# A nanobody against anthranilate phosphoribosyltransferase

The binder covers a helical surface of anthranilate phosphoribosyltransferase from Anaerolineae, where a hydrophobic patch lies between polar and charged edges. All structures and binding outcomes here are computed predictions, not measurements.

Target sequence: MTTSVNPTKLHQELLAAGLPVVSVASDGRVDYSRDLTTTEQITAAAVIAAHNTSQSTEEARIAAYFDSGISLQDLVFALWYKIMQGDATNADAIQASMDSINTTIH

Starting nanobody: EVQLVESGGGLVQPGGSLRLSCAASDYTFSYLLTGWYRQAPGKGREFVAAIIDESNTRYADSVKGRFTISRDNSKNTVYLQMNSLRAEDTAVYYCAALDLRNVGADYWGQGTQVTVSS

Numbering is sequential along each chain, and residues belong to the binder unless marked as the target's. Initially, L33, I52, L98 and L100, with framework residues Y37 and F47, cover the patch around target F66, L72, L75, V76 and L79. Y31 and R101 meet target E58 at one edge, while CDR3 reaches target K82 and Q95 at another.

## 1. Positions 31 and 103

Mutating Y to V at position 31 and V to T at position 103 has a negative predicted effect. No reliable pose emerges, but valine cannot keep Y31's hydrogen bonds to target K9, Q55 and E58, which may explain the loss.

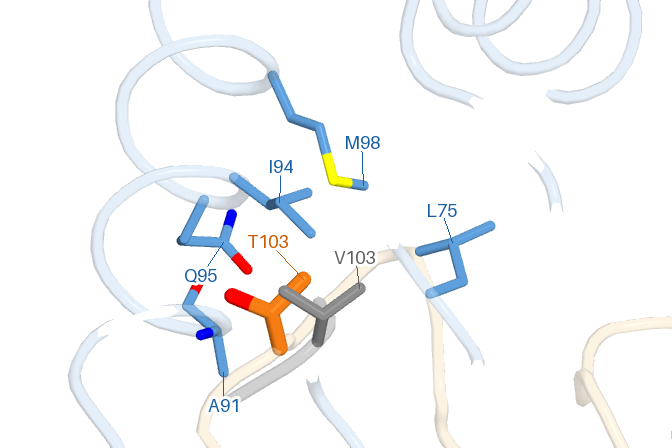
V to T at position 103 (old side chain gray, new orange), overlaid on the earlier pose near target I94, Q95 and M98 (blue). Each close-up shows one of several predicted models, with close polar atoms joined by dashes; the text goes by what most predictions agree on, which may be fewer bonds.

## 2. Positions 58 and 102

Predicted affinity falls with R to K at position 58 and N to T at position 102. R58 rests against target L72 and Q73, while N102 only grazes target Q95. Both mutations are mild, and the contacts leave the decline unexplained.

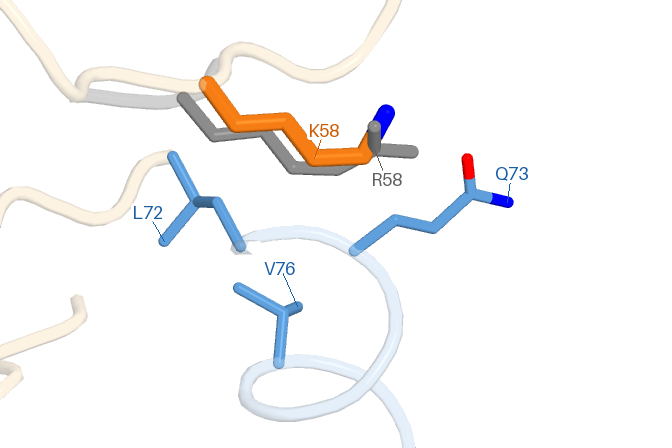
R to K at position 58, beside target L72, Q73 and V76.

## 3. Positions 33, 52 and 101

This candidate combines L to Q at position 33, I to L at position 52 and R to L at position 101, and predicted affinity falls sharply. L33 and I52 cover target L72 and its neighbours, and R101 forms a salt bridge with target E58. Disturbing both regions may be too costly in this background, though the new pose is uncertain.

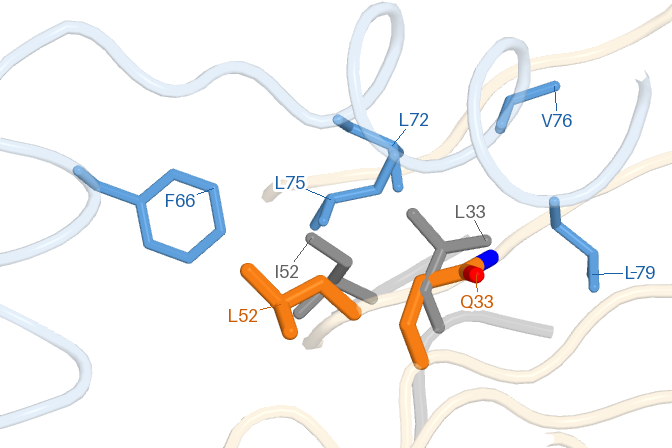
L to Q at position 33 and I to L at position 52, near target F66, L72 and L75.

## 4. Positions 103 and 106

With V to T at position 103 and D to G at position 106, predicted affinity is about level. The binder sits differently: T103 meets target L79, and the salt bridge to target K82 disappears. The new arrangement may compensate for lost contacts, but the starting sequence remains the best design so far.

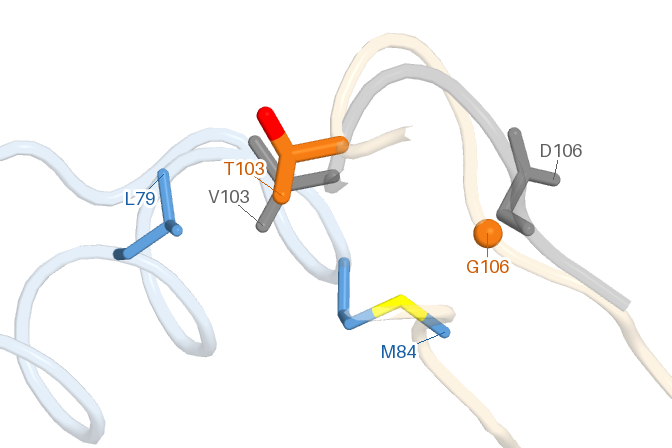
V to T at position 103 and D to G at position 106, near target L79 and M84, with the old binder overlaid on the new pose.

## 5. Positions 27, 100 and 106

The predicted effect is negative for Y to F at position 27, L to Y at position 100 and D to E at position 106. The pose is unresolved. Tyrosine may crowd L100's site against target I62 and L75, or the longer glutamate may pair less well with target K82.

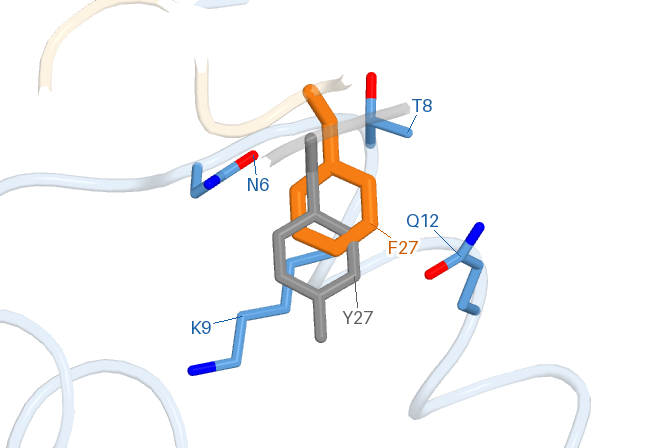
Y to F at position 27, beside target T8, K9 and Q12.

## 6. Positions 31 and 50

Pairing Y to L at position 31 with A to Q at position 50 makes predicted affinity fall steeply. Leucine cannot supply Y31's side-chain hydrogen bonds, and glutamine may not fit where the small A50 brushes target V76.

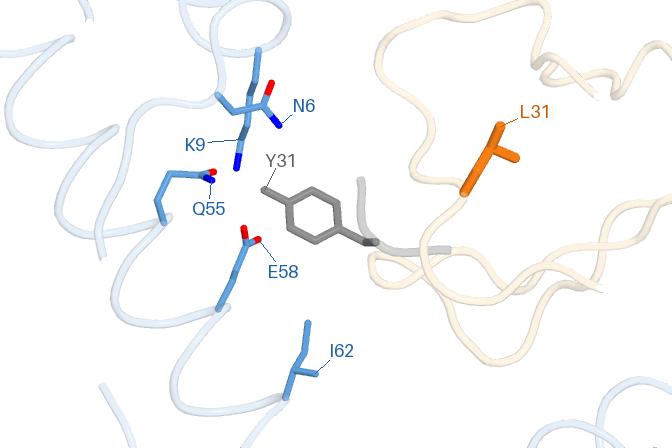
Y to L at position 31, overlaid on the earlier pose near target K9, Q55 and E58.

## 7. Positions 31 and 107

Y to I at position 31 and Y to F at position 107 have a negative predicted effect. Y107 has no lasting target contact, so suspicion falls on placing another hydrophobic side chain beside target Q55 and E58, although that mutation is not tested alone.

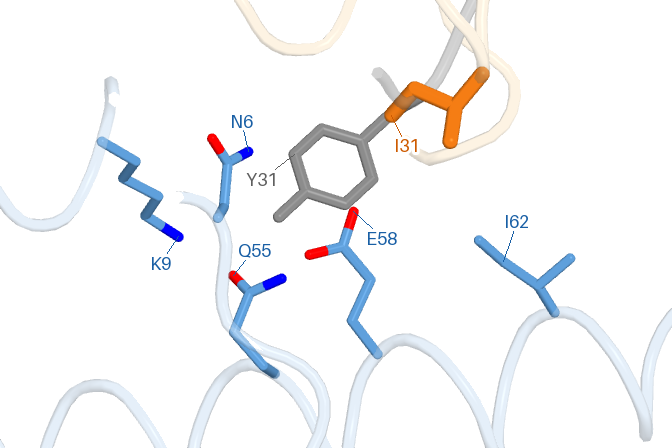
Y to I at position 31, beside target K9, Q55 and E58.

## 8. Positions 52, 58 and 98

After I to F at position 52, R to N at position 58 and L to V at position 98, predicted affinity falls. The original residues all touch the hydrophobic patch. Extra bulk near target F66 and shorter reach toward target L72 and L79 could spoil the fit.

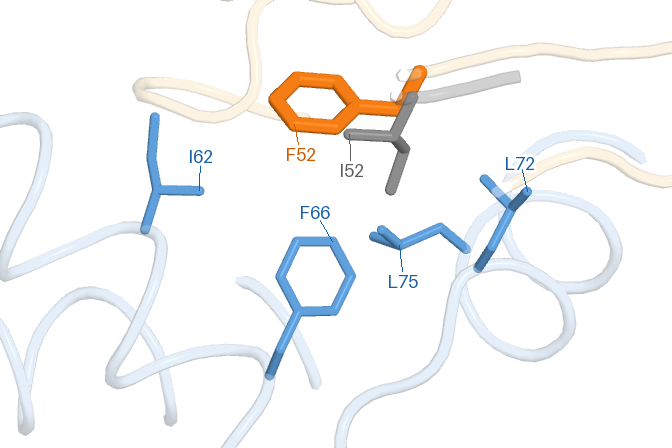
I to F at position 52, near target F66 and L72.

## 9. Positions 31 and 101

With Y to K at position 31 and R to L at position 101, predicted affinity rises. K31 keeps a hydrogen bond to target Q55 and takes over the salt bridge to target E58. L101 lies against target E58 and I62, and the positive charge it replaces no longer sits near target K9. Relocating the charge plausibly outweighs the lost contacts of S30 with target N6 and L33 with target L72. Both mutations carry forward.

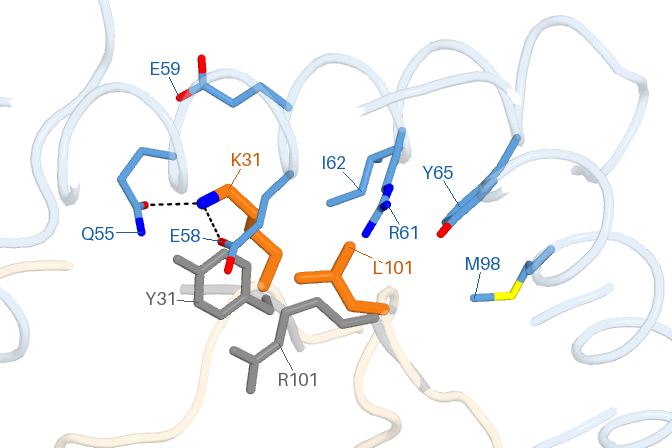
Y to K at position 31 and R to L at position 101, near target Q55, E58 and I62.

## 10. Positions 96 and 103

A to D at position 96 with V to M at position 103 has a strongly negative predicted effect. Aspartate probably buries a charge against target L79, and methionine may overfill V103's niche among target A91, I94, Q95 and M98.

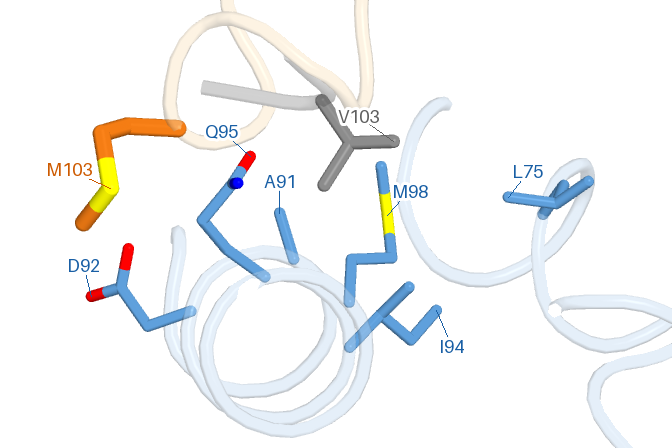
V to M at position 103, overlaid on the earlier pose near target A91, I94 and M98.

## 11. Positions 58 and 106

Given R to G at position 58 and D to P at position 106, predicted affinity falls far below that of the best design so far. Glycine gives up the side chain covering target L72, Q73 and V76. Proline removes the charge paired with target K82 and may distort CDR3.

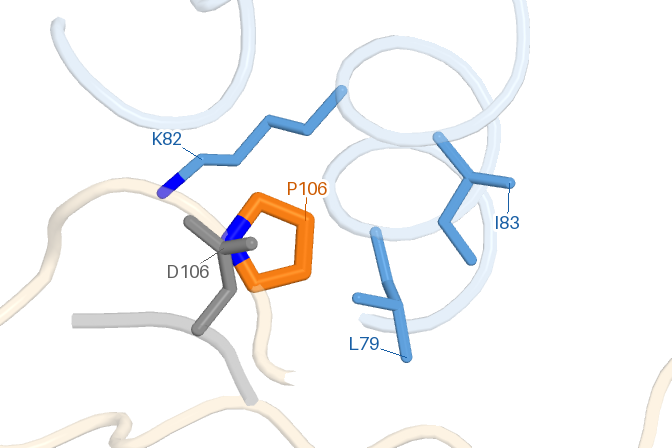
D to P at position 106, overlaid on the earlier pose near target L79, K82 and I83.

## 12. Positions 50, 58 and 102

Here A to M at position 50 joins R to D at position 58 and N to Q at position 102, with a large negative predicted effect. Methionine may crowd target V76, while aspartate lacks the long stem that arginine can lay across target L72.

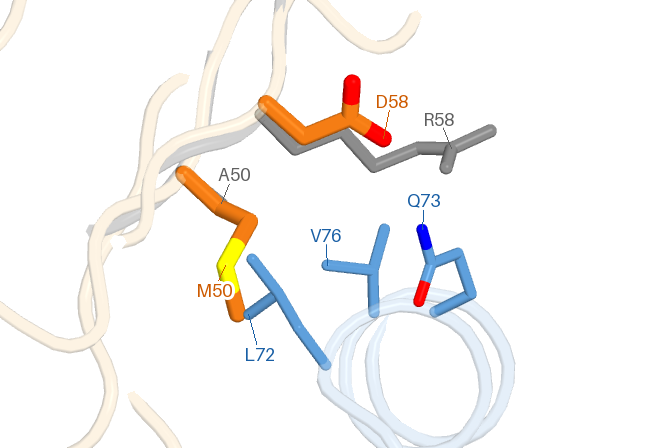
R to D at position 58 and A to M at position 50, overlaid on the earlier pose near target L72, Q73 and V76.

## 13. Positions 30, 33 and 98

For S to F at position 30, L to F at position 33 and L to R at position 98, predicted affinity falls heavily. Both leucines contact target L75 and L79, where a larger ring or a buried charge would probably fit poorly. S30 has no steady contact to lose.

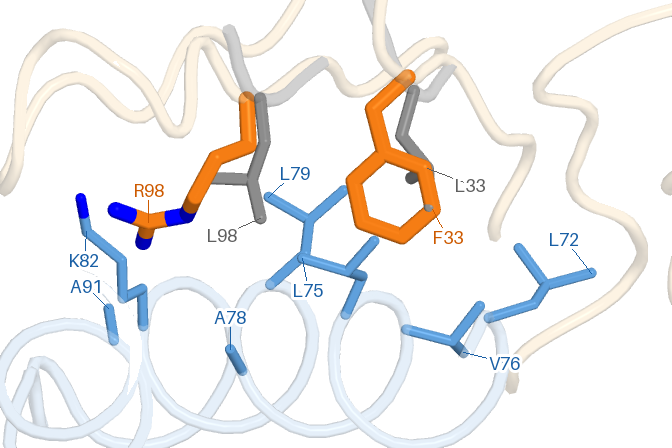
L to F at position 33 and L to R at position 98, overlaid on the earlier pose near target L75, V76 and L79.

## 14. Positions 98 and 101

Changing L to G at position 98 and L to D at position 101 has a markedly negative predicted effect. Glycine likely leaves a gap over target L75 and L79, and aspartate may repel target E58.

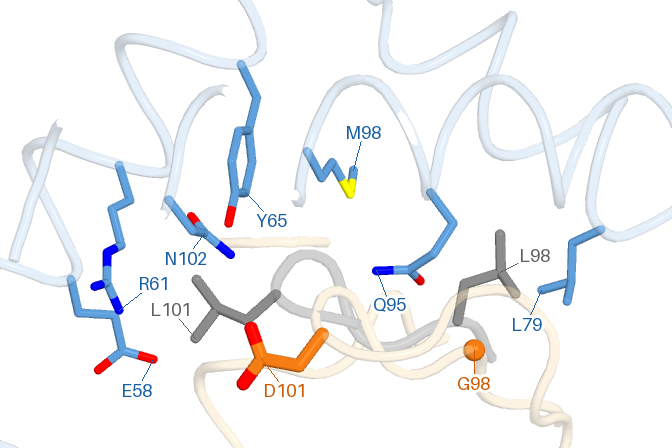
L to D at position 101 and L to G at position 98, near target E58 and L79.

## 15. Positions 33 and 98

When L to K at position 33 accompanies L to I at position 98, predicted affinity falls sharply. No dependable pose results. Lysine would bring charge to target L75, V76 and L79, and isoleucine's branching may upset the adjacent packing.

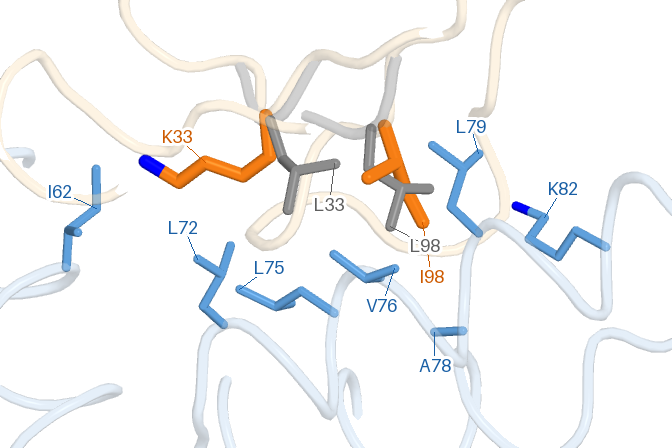
L to K at position 33 and L to I at position 98, overlaid on the earlier pose near target L75, V76 and L79.

## 16. Positions 58 and 104

R to K at position 58 and G to T at position 104 have a positive predicted effect. T104 keeps the backbone hydrogen bond to target K82 and adds packing against target Q95. K58 holds target Q73 and V76 but releases target L72, and L100 leaves target L75. Since K58 also appears in candidate 2, the threonine may be the useful change, though neither is isolated. Both carry forward.

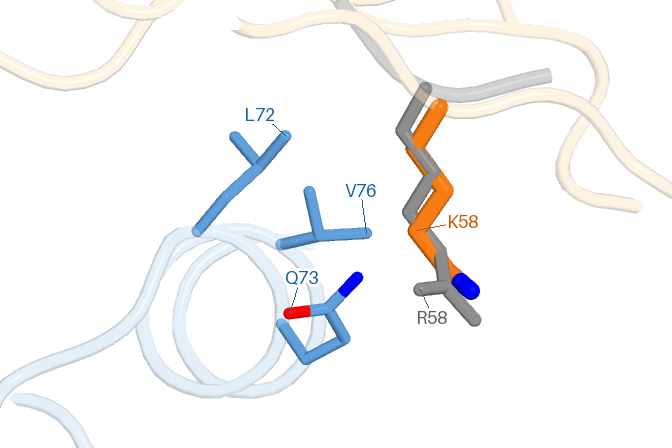
R to K at position 58, beside target L72, Q73 and V76.

## 17. Positions 33, 96 and 103

With L to E at position 33, A to H at position 96 and V to T at position 103, predicted affinity falls steeply. Charge beside target L75 and V76, or bulk against target L79 and I83, could each disrupt the interface. Threonine also adds polarity to a largely hydrophobic niche.

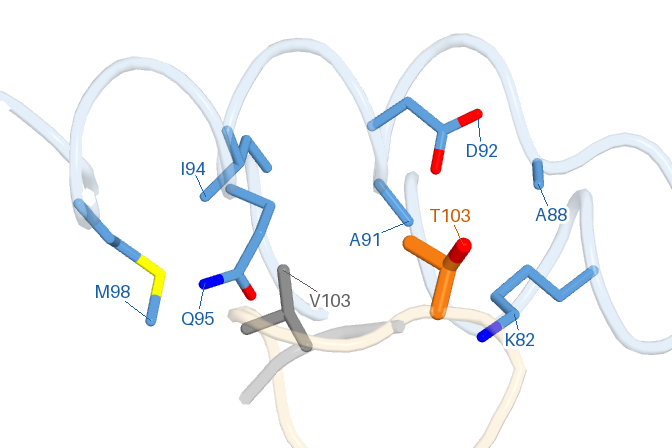
V to T at position 103, overlaid on the earlier pose near target A91, I94 and M98.

## 18. Positions 28, 33 and 52

Combining T to A at position 28, L to Q at position 33 and I to L at position 52 makes predicted affinity rise, and all are kept. Q33 lies against target L72 and L75, L52 retains target F66 and L72, and A28 makes no steady contact. N56, L100 and D106 gain packing on target L72, F66 and L79 respectively, while contacts with target I83 and A91 are lost. Q33 and L52 also appear in candidate 3, so their value seems to depend on the surrounding sequence.

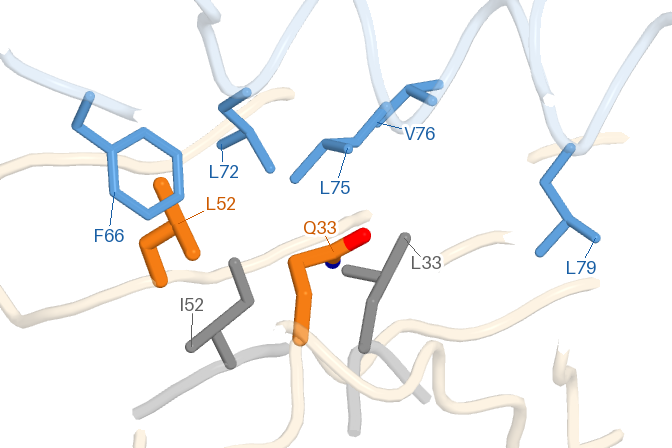
L to Q at position 33 and I to L at position 52, near target F66, L72 and L75.

## What this target wants

Candidate 18 is the best overall, with a confidently modelled interface and predicted affinity far above the start.

Final nanobody: EVQLVESGGGLVQPGGSLRLSCAASDYAFSKLQTGWYRQAPGKGREFVAAILDESNTKYADSVKGRFTISRDNSKNTVYLQMNSLRAEDTAVYYCAALDLLNVTADYWGQGTQVTVSS

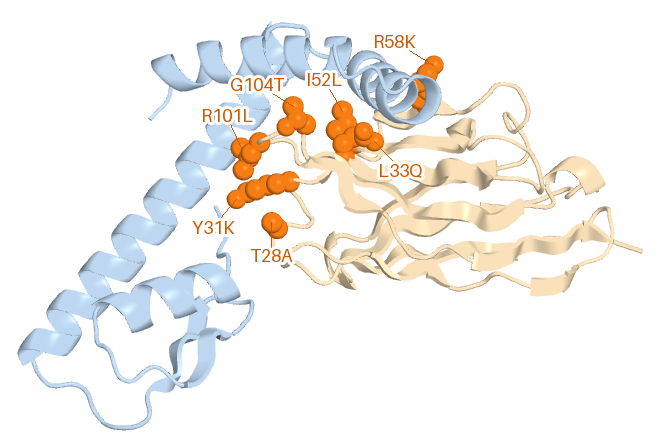
The final complex, with the target pale blue, the binder pale orange and mutated side chains as orange spheres.

The predictions favor uncharged cover for the hydrophobic patch: Y37, F47 and leucines at 52, 98 and 100, with leucine or, in a suitable background, glutamine at 33. A long arginine or lysine at 58 suits the rim at target Q73.

Near target Q55 and E58, they favor K31 for hydrogen bonding and charge pairing, together with hydrophobic L101. At the other edge, they favor V103 against target I94 and M98, T104 against target Q95, and acidic D106 opposite target K82.

They disfavor candidates with charge at 33, 96 or 98, larger residues at 50 or 96, aliphatic residues at 31, or short ones at 58. Every candidate carries several mutations, so these preferences are inferences from combinations.